Student: The target is a putative pterin-4-alpha-carbinolamine dehydratase from Halorhodospira halophila, and the binder is an antibody Fv.

Target: MSLTDKTCVPCQGGVAPMDRQQAEQMLVQVPEWSLDTDARMIYRRFKFRNFIDALSFVNRVTEVAEAEDHHPDILLGYGYAEVRIQTHKIEGLHENDFILAAKVDALGA

Starting binder: VH: QVQLQESGAGLVKPSETLSLTCGVAGGSISGYDWSWIRQPPGKGLEWIGEISLTGYTFYNPSLKSRVTISVDTSKSQFSLKLSSVTAADTAVYYCARALGEYGRDDALAYWGQGTLVTVSS VL: DIQMTQSPSILSASVGDRVTITCRASQSIDNFLAWYQQKPGKAPTLVIYDASSLQSGVPSRFSGTESGTEFTLTISSLQPDDFATYYCQQGYMPRSTFGQGTKLEIK

Backbone model:
């Protein structure tokens, strides 16, 4: 079952975040994404010709995030959008983060 | 006009860490993407990675377990560390800056002159 | 990863010739394609960015075009200074990739 076939589920408080090994195993399914130094967040930069195309992509990410009830941080700049995903409640990574990443990737296809 | 200069040891022993610094003069280090590229003797260019204007790094997947790129804005420098080197890491190493301010254009307009790093016992 | 395939690997030509070097991307990269020139013992220099835009200081005999995933560097009248190795590079993904290079040699 691919990540895009799954849906995000509510994350219970007190759940331990993934360790680095677990996160790296998940990254195999979303290989264009990068892991931050502390293995608490994943990120990907998407590139566009101009600001309006980047904004249009951000709006599409927003629709996916609302549908999953799981939300990224997004940096919008001229010609790019950088999507940063973590589970704030556990201060780290959860399967939901990778589910969202896979669905965001499907928008760039 | 920005000027880039690579510096560091030209000879590194196998299994040790290759460490290079790129000095940036004549321009701001902030607001640009900064890259490292290498070229083994007689071979083509290989992108190593970059540090973006937002401070996040992106690495060549074949190297990412061994690479660290960082920036020191107070010294107007950015650096490359490549751990656990072998003879295959022998190459000319270049630092470069992207053409566009604030990240739109990834074309590499400004290059250092390159420094040969040899991995040998 | 996005693979960049250059052709030909080696091109022999004479001064005054019109030459064409091709780079093909394994998937769409929009116009995020750059061309570099490299002479022996020197750093690469940027020739074309955004597939067709000429970098400042580059002679107007250089031009770039795109069609789908195929990109072309053209030198309209080859000069002695143009004998070099040429690389394309995609910048669409942060994990940038170079083509393998095309060596342009004097015939």
């Amino acid at each position: 079952m691919s990540l895009t076939d799954k849906t995000c589920v509510p994350c219970q408080g007190g759940v331990a975040p993934m360790d680095r090994q677990q996160a790296e195993q998940m990254l195999v399914q979303v290989p264009e994404w990068s892991l931050d130094t502390d293995a608490r967040m994943i990120y990907r930069r998407f590139k566009f010709r101009n600001f309006i195309d980047a904004l249009s992509f951000v709006n599409r990410v927003t629709e996916v995030a609302e549908a999953e009830d799981h939300h990224p941080d997004i940096l919008l700049g001229y010609g790019y959008a950088e999507v940063r995903i973590q589970t704030h409640k556990i201060e780290g990574l959860h399967e939901n983060d990778f589910i969202l990443a896979a669905k965001v990737d499907a928008l760039g296809a | 006009q920005v000027q880039l200069q690579e510096s560091g040891a030209g000879l590194v022993k196998p299994s040790e860490t290759l460490s290079l610094t790129c000095g940036v003069a004549g321009g701001s280090i902030s607001g640009y993407d900064w890259s490292w590229i290498r070229q083994p003797p007689g071979k083509g260019l290989e992108w190593i990675g970059e540090i973006s204007l937002t401070g996040y790094t992106f690495y060549n997947p074949s190297l990412k377990s061994r690479v660290t790129i960082s920036v020191d804005t107070s010294k107007s420098q950015f650096s490359l560390k490549l751990s656990s080197v072998t003879a295959a890491d022998t190459a000319v190493y270049y630092c470069a800056r992207a053409l566009g301010e604030y990240g739109r254009d990834d074309a590499l307009a400004y290059w250092g002159q390159g420094t040969l790093v040899t991995v040998s016992s | 990863d996005i693979q960049m395939t250059q052709s030909p690997s080696i091109l022999s030509a004479s001064v005054g010739d019109r030459v064409t070097i091709t780079c093909r991307a394994s998937q769409s990269i929009d116009n995020f394609l750059a061309w570099y020139q490299q002479k022996p013992g020197k750093a690469p220099t940027l020739v074309i960015y955004d597939a067709s835009s000429l970098q400042s200081g580059v002679p107007s005999r250089f031009s770039g075009t795109e069609s789908g995933t195929e990109f072309t560097l053209t030198i309209s009248s080859l000069q002695p200074d143009d004998f070099a190795t040429y690389y394309c590079q995609q910048g669409y993904m942060p994990r940038s990739t170079f083509g393998q290079g095309t060596k342009l040699e004097i015939k």

Where is the site?

Tutor: It spans strands bearing Tyr43, Arg45, Lys47, Tyr80, Glu82 and Arg84, and loops bearing Glu32, Arg49 and Tyr78. Binder residues carry a VH or VL label, and unlabelled residues are the target's. Numbering runs sequentially along each chain. All structures and outcomes here are computed predictions, not measurements.

Student: The first trial is VH Arg104Gly + VL Gly91Tyr + VL Met93Thr. In CDR-H3, VH Arg104 contacts Arg49 and Tyr78. In CDR-L3, VL Gly91 hydrogen-bonds to Lys47 through its backbone, and VL Met93 rests against Glu32. Do these mutations make the binder less effective?

Tutor: No, it is predicted to be about equally effective, so the start remains the current lead. All three new residues only graze the target. Hydrogen bonds gained by VL Tyr92 and VL Arg95 may compensate.

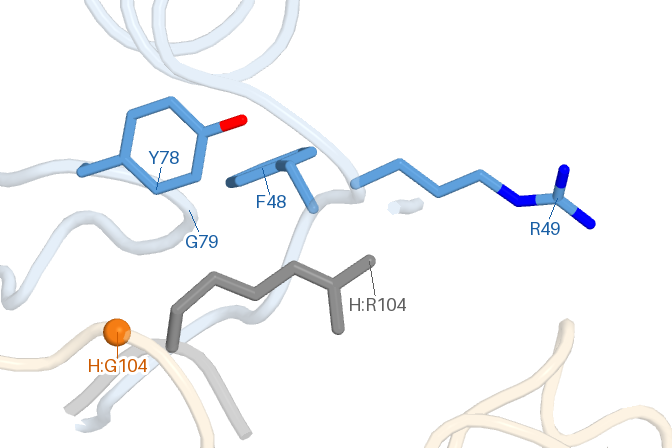
VH Arg104Gly near Arg49 and Tyr78, with the old side chain gray, the new residue orange and target residues blue. Each close-up shows one of several predicted models, with close polar atoms joined by dashes; the description keeps to bonds found in a majority of the models.

Student: VL Arg95 in CDR-L3 brushes Pro31 and Glu32. Would VL Arg95Pro strengthen the grip?

Tutor: No, modelled binding stays roughly where it is, and the mutation is not kept. The proline has no lasting target contact, but there is probably little to lose.

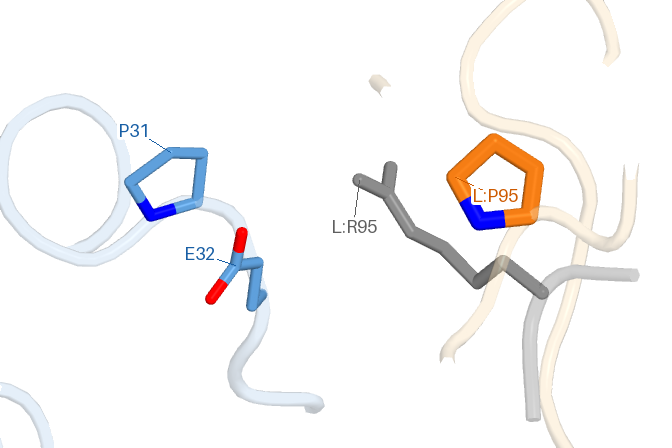
VL Arg95Pro beside Pro31 and Glu32.

Student: Is binding worse or better with VH Arg104Leu + VH Asp106Met? These CDR-H3 positions supply the Arg49 and Tyr78 contacts and a salt bridge to Lys47, respectively.

Tutor: Worse, by prediction. The leucine keeps only Tyr78, and the methionine lies against Lys47 without balancing its charge. Losing polar partners for two basic residues is a plausible cost.

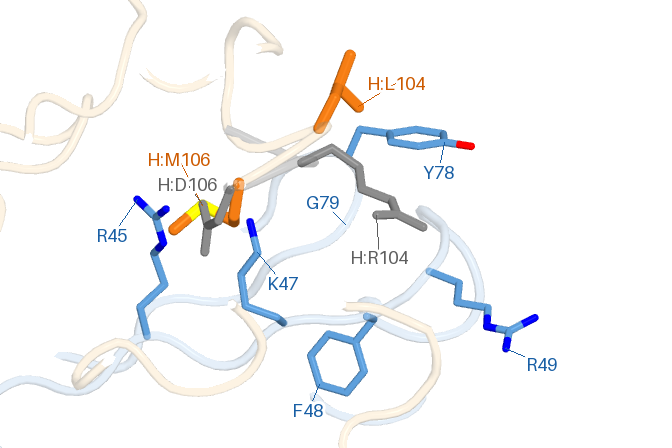
VH Arg104Leu + VH Asp106Met with Lys47, Arg49 and Tyr78.

Student: VH Phe58 in CDR-H2 sits against Tyr43 and Arg45, VL Asp30 in CDR-L1 forms a salt bridge with Arg49, and VL Pro94 in CDR-L3 grazes Arg45. What would you anticipate from VH Phe58Tyr + VL Asp30Ser + VL Pro94Asn?

Tutor: A large predicted improvement, making this the current lead. VH Tyr58 keeps the ring contacts and adds hydrogen bonds to Glu82 and the Arg45 backbone. VL Asn94 bonds to both the backbone and side chain of Arg45. VL Ser30 hydrogen-bonds to Arg49, which now pairs with framework VL Glu66. The added bonds around Arg45 probably help, though the credit cannot be divided.

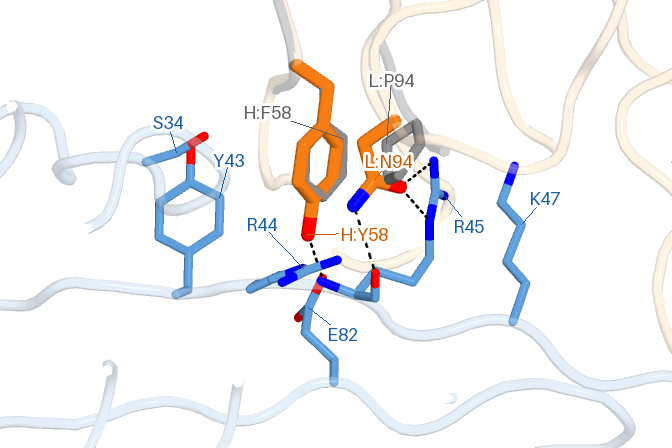
VH Phe58Tyr + VL Pro94Asn around Tyr43, Arg45 and Glu82.

Student: In CDR-H2, VH Glu50 forms a salt bridge with Arg45, and VH Thr54 touches Leu75. How would you characterise VH Glu50Gln + VH Thr54Arg?

Tutor: Predicted binding is greatly impaired. The glutamine hardly reaches Arg45, the arginine finds no stable partner, and VH Tyr58 and VL Asn94 each lose an Arg45 contact. Making this loop more positive likely suits the basic patch poorly.

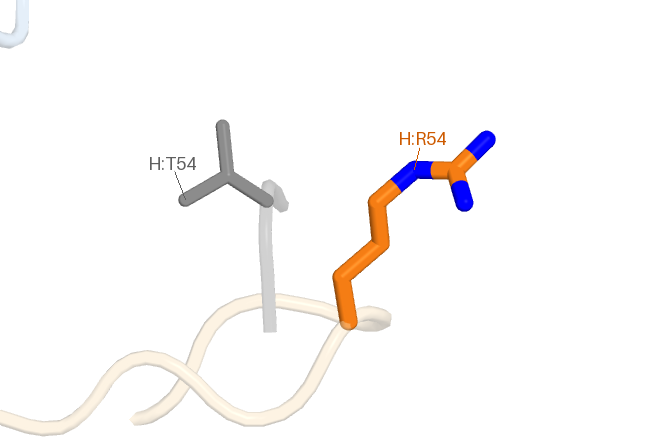
VH Thr54Arg, with the old binder laid onto the new pose and no target residue near enough to draw.

Student: VH Glu50Gln + VH Asp106Trp + VL Met93His replaces the salt-bridge partners of Arg45 and Lys47 and a contact with Glu32. Does that render the binder less effective?

Tutor: Yes, less effective in the prediction. VL His93 gains a hydrogen bond to Glu32, but VH Gln50 loses touch with the target and VH Trp106 merely skims Lys47. The missing charge pairs probably outweigh the gain.

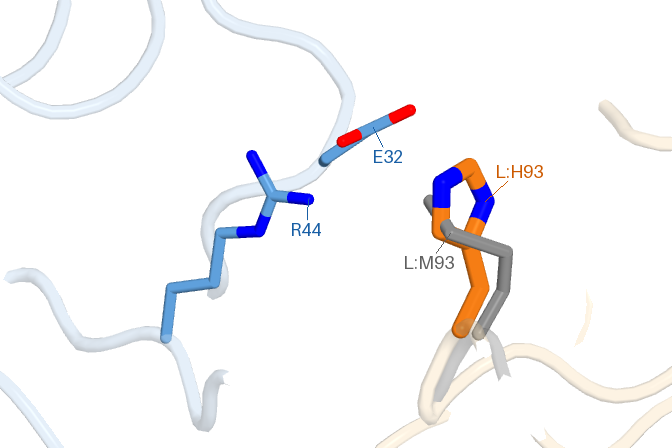
VL Met93His near Glu32 and Arg44.

Student: VH Leu53 in CDR-H2 just reaches Tyr80, and VL Gly91 has its backbone bond to Lys47. Would VH Leu53Phe + VL Gly91Asp strengthen the grip?

Tutor: Yes, it strengthens predicted binding and becomes the current lead. The phenylalanine settles against Tyr80, while the aspartate keeps the backbone bond. VH Ser52 gains a hydrogen bond to Arg45, although VH Glu50 and VL Asn94 lose their bonds to it. Aromatic packing, extra negative charge near Lys47, or both may be responsible.

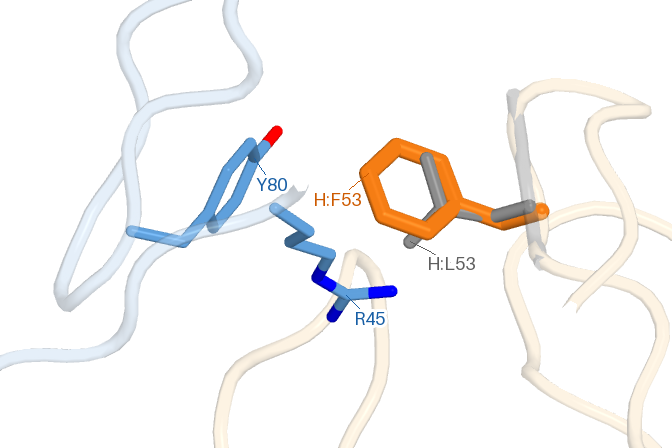
VH Leu53Phe with Arg45 and Tyr80.

Student: VH Tyr58 lies against Tyr43 and bonds to Glu82 and the Arg45 backbone. Is binding worse or better with VH Tyr58His?

Tutor: Worse, as modelled. Histidine retains the Tyr43 contact but neither hydrogen bond. This single mutation suggests that the reach of the tyrosine hydroxyl matters.

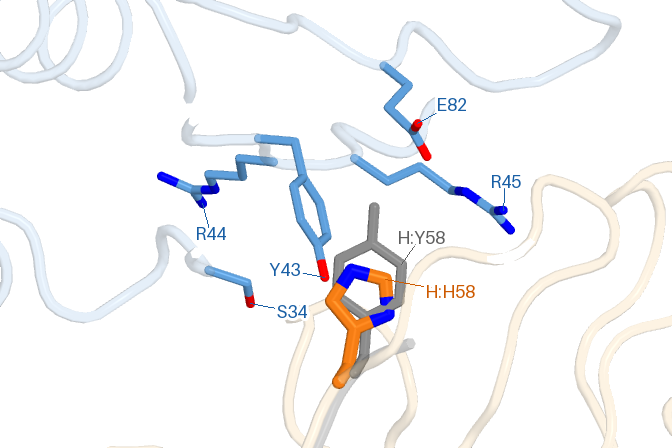
VH Tyr58His among Tyr43, Arg45 and Glu82.

Student: VH Phe53 meets Tyr80, VL Asn31 in CDR-L1 touches Arg49, and VL Arg95 now forms a salt bridge with Glu32. What do you expect from VH Phe53Val + VL Asn31Tyr + VL Arg95Leu?

Tutor: A large predicted decline. The valine and tyrosine keep their partners, but the Glu32 bridge goes, and Arg49 loses its bonds to VL Ser30 and VL Glu66. The bulky tyrosine may disturb that polar cluster, though this trial cannot isolate it.

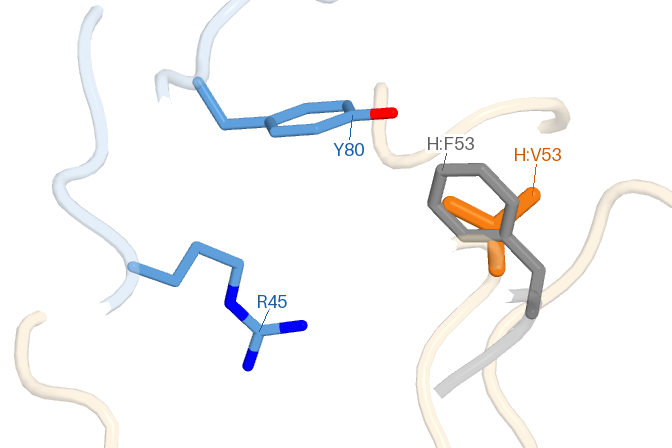
VH Phe53Val beside Arg45 and Tyr80.

Student: VH Ser52 in CDR-H2 hydrogen-bonds to Arg45. Characterise the outcome of VH Ser52Gln.

Tutor: Computed binding is impaired. Glutamine still bonds to Arg45, while contacts shift elsewhere and VL Arg95 loses its salt bridge. The longer side chain may fit less easily, but the contacts offer no clear explanation.

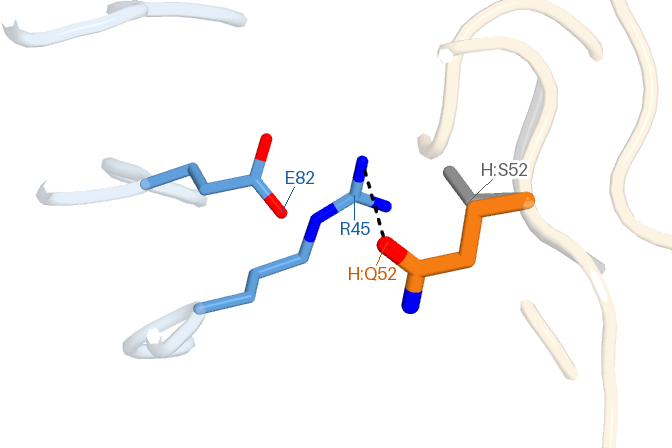
VH Ser52Gln with Arg45 and Glu82.

Student: VH Thr54 now skims Leu75, Glu82 and Arg84, VL Ser30 bonds to Arg49, and VL Asn94 bonds to the Glu32 backbone. Does VH Thr54Val + VL Ser30Gln + VL Asn94Gln make the binder less effective?

Tutor: Yes, that is the prediction. VH Val54 and VL Gln30 make only glancing contacts. VL Gln94 lies against Arg45 and bonds to Lys47, but VH Ser52 and VH Tyr58 lose their bonds to Arg45. The longer amides may upset the hydrogen-bond geometry.

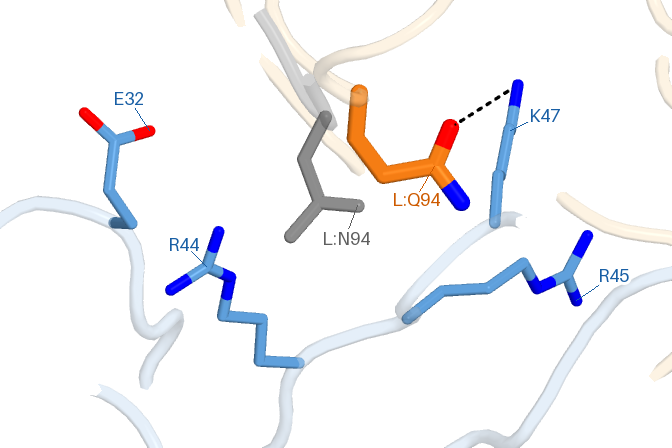
VL Asn94Gln near Glu32, Arg45 and Lys47.

Student: VH Arg104 rests on Tyr78. Would VH Arg104Ile tighten the grip?

Tutor: No, it weakens the modelled grip. Isoleucine also rests on Tyr78, but hydrogen bonds to Arg45 and the Glu32 salt bridge disappear as other contacts form. A branched hydrophobic residue may shift how the loop sits.

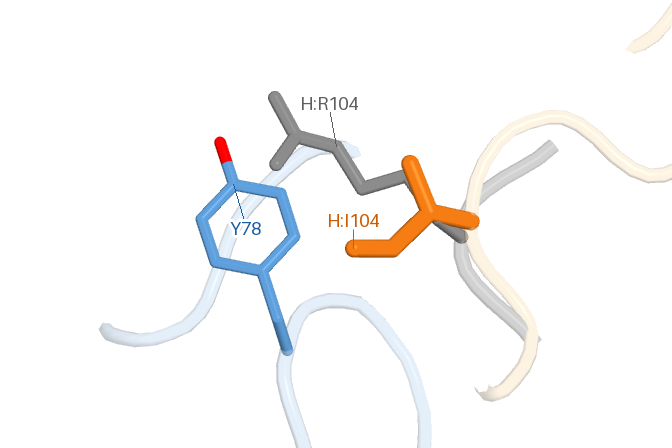
VH Arg104Ile next to Tyr78.

Student: VH Asp33 in CDR-H1 forms a salt bridge with Arg45, VH Tyr56 in CDR-H2 covers Met41, Tyr43 and Arg84, and VL Asn94 bonds to the Glu32 backbone. Is VH Asp33Gln + VH Tyr56Met + VL Asn94Trp worse or better?

Tutor: Worse, by prediction. The methionine and tryptophan preserve their positions' contacts, but the glutamine offers Arg45 only a neutral hydrogen bond. Arg49 also loses its bonds to VL Ser30 and VL Glu66. Poorer charge pairing at both arginines is a likely contributor.

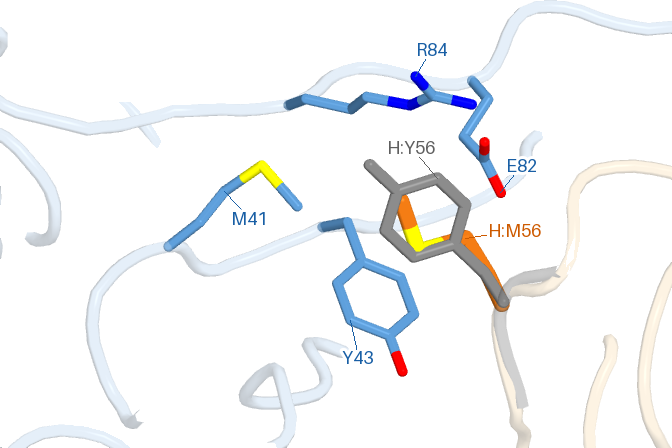
VH Tyr56Met with Met41, Tyr43, Glu82 and Arg84.

Student: What would you anticipate from VH Asp33Gln + VH Phe53Trp + VH Tyr56Glu? The old residues engage Arg45, Tyr80 and the patch around Tyr43, respectively.

Tutor: A steep predicted decline. The binder cannot be placed reliably, so its new contacts are unknown. Removing a salt bridge while changing size and charge at two packing positions may be too disruptive.

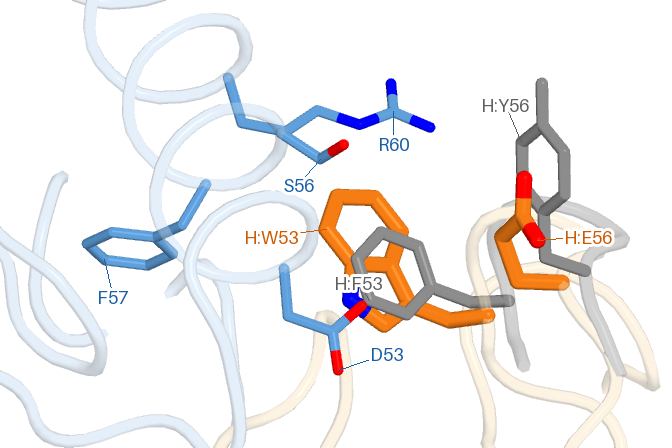
VH Phe53Trp + VH Tyr56Glu, with the old binder laid onto the new pose and target Asp53, Ser56, Phe57 and Arg60 drawn.

Student: VH Phe53Gln + VH Tyr56His alters those same rings against Tyr80 and the Tyr43 patch. How would you characterise it?

Tutor: Predicted binding is essentially unchanged, and the current lead stays. The glutamine hydrogen-bonds to Tyr80, while the histidine keeps Tyr43 and Arg84 and bonds to Glu82. Polar contacts seem to offset the lost packing.

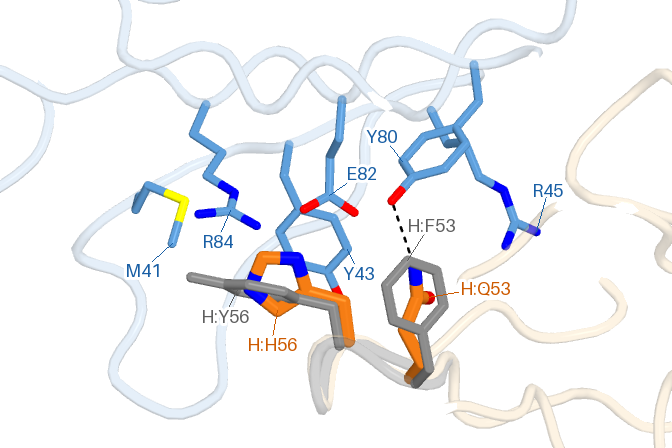
VH Phe53Gln + VH Tyr56His around Tyr43, Tyr80, Glu82 and Arg84.

Student: VL Met93 now only brushes Glu32 and Arg44. Does VL Met93Thr alone render the binder less effective?

Tutor: No, it is predicted to be more effective and becomes the current lead. Threonine lightly touches Glu32 and Lys47, and VL Arg95 loses its salt bridge, so the contacts do not explain the gain. Perhaps a compact side chain suits the loop better.

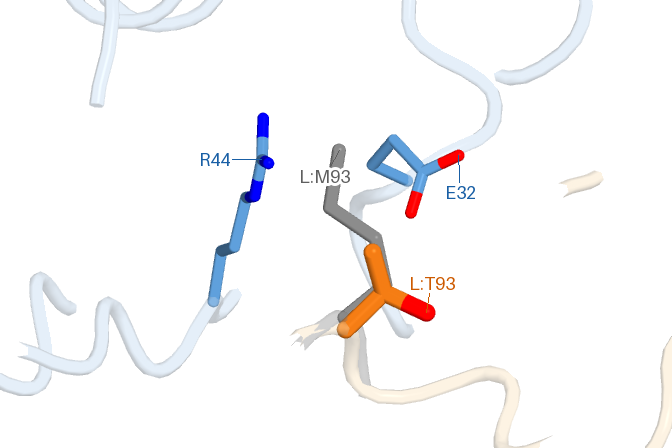
VL Met93Thr beside Glu32 and Arg44.

Student: In this lead, VL Asn94 bonds to the Arg45 backbone. Would VL Asn94Trp strengthen binding?

Tutor: No, it greatly weakens the predicted grip. Tryptophan keeps that bond and presses against Arg45 and Lys47, but Arg45 loses its salt bridge to VH Asp33 and its backbone bond to VH Tyr58. The bulky ring probably disrupts the network around it.

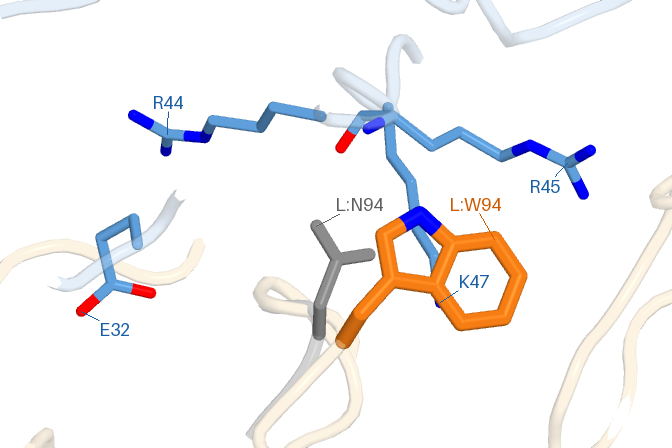
VL Asn94Trp with Glu32, Arg45 and Lys47.

Student: In CDR-H3, VH Tyr102 grazes Tyr80 and VH Arg104 contacts Tyr78. Is binding worse or better with VH Tyr102Asp + VH Arg104Gly?

Tutor: Neither; computed binding is about the same, and the pair is not kept. The aspartate still grazes Tyr80, and the glycine loses Tyr78. New salt bridges from VH Glu50 and VH Asp106 to Arg45 may compensate. As in the first trial, VH Arg104 looks dispensable in some combinations.

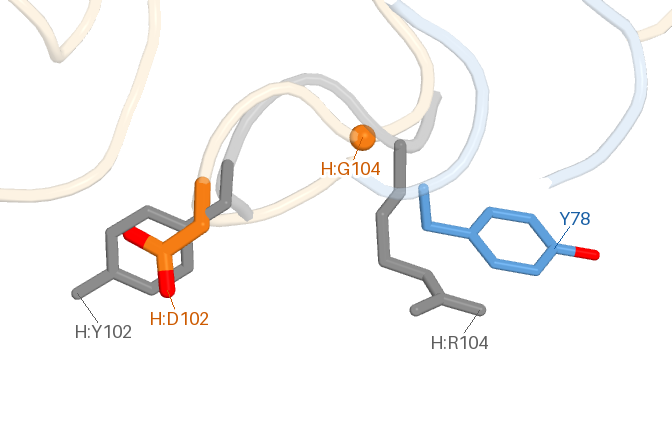
VH Tyr102Asp + VH Arg104Gly near Tyr78.

Student: VH Tyr56 still covers Met41, Tyr43 and Arg84. What would you expect from VH Tyr56Leu?

Tutor: A predicted improvement, making it the current lead. Leucine keeps Tyr43 and Arg84, VH Phe53 reaches Leu75, and the VH Tyr102 backbone bonds to Tyr80, although VH Tyr58 loses its bond to the Arg45 backbone. Leucine's shape may let the neighbouring residues settle more closely.

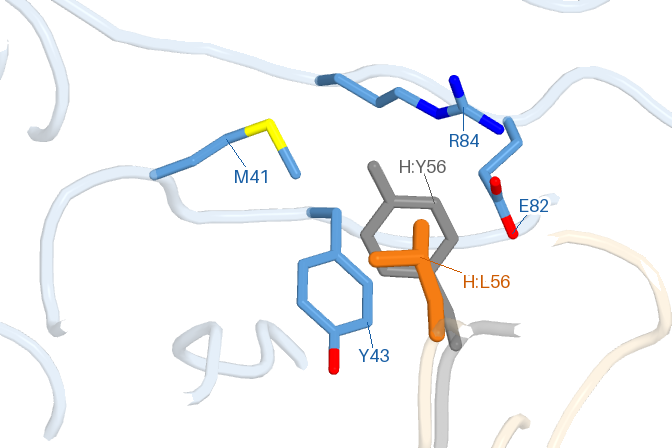
VH Tyr56Leu among Met41, Tyr43, Glu82 and Arg84.

Student: Which design ranks highest overall?

Tutor: That one, with a confidently modelled interface and predicted binding far better than the start's. It carries VH Leu53Phe + VH Tyr56Leu + VH Phe58Tyr + VL Asp30Ser + VL Gly91Asp + VL Met93Thr + VL Pro94Asn.

Final binder: VH: QVQLQESGAGLVKPSETLSLTCGVAGGSISGYDWSWIRQPPGKGLEWIGEISFTGLTYYNPSLKSRVTISVDTSKSQFSLKLSSVTAADTAVYYCARALGEYGRDDALAYWGQGTLVTVSS VL: DIQMTQSPSILSASVGDRVTITCRASQSISNFLAWYQQKPGKAPTLVIYDASSLQSGVPSRFSGTESGTEFTLTISSLQPDDFATYYCQQDYTNRSTFGQGTKLEIK

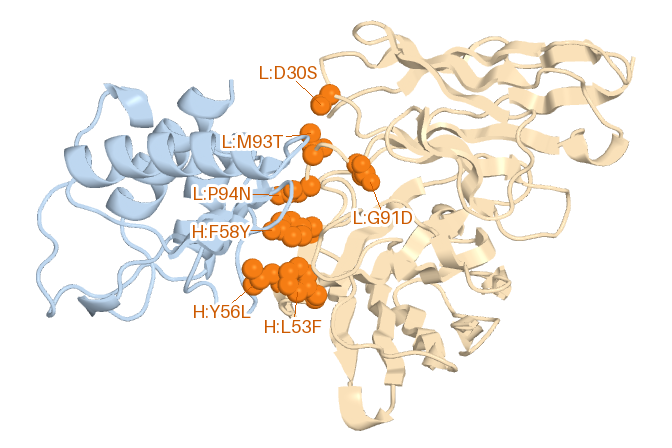
The final complex, with the target pale blue, the binder pale orange and side chains that differ from the start as orange spheres.

Student: What does this target want from a binder?

Tutor: The predictions favor acidic and small polar partners for its basic stretch. Arg45 is held by VH Asp33, VH Ser52 and VL Asn94, Lys47 by VH Asp106 and the VL Asp91 backbone, and Arg49 by VL Ser30 and VL Glu66.

Alongside these, they favor close CDR-H2 packing: VH Phe53 against Leu75 and Tyr80, VH Leu56 against Tyr43 and Arg84, and VH Tyr58 with its ring on Tyr43 and its hydroxyl reaching Glu82. They also prefer threonine to methionine at VL position 93.

Single mutations argue against VH Gln52, VH His58, VH Ile104 and especially VL Trp94. Combined mutations suggest, less directly, keeping the acids at VH positions 33, 50 and 106. Above all, the predictions favor leaving the polar network around Arg45 uncrowded and its charge paired.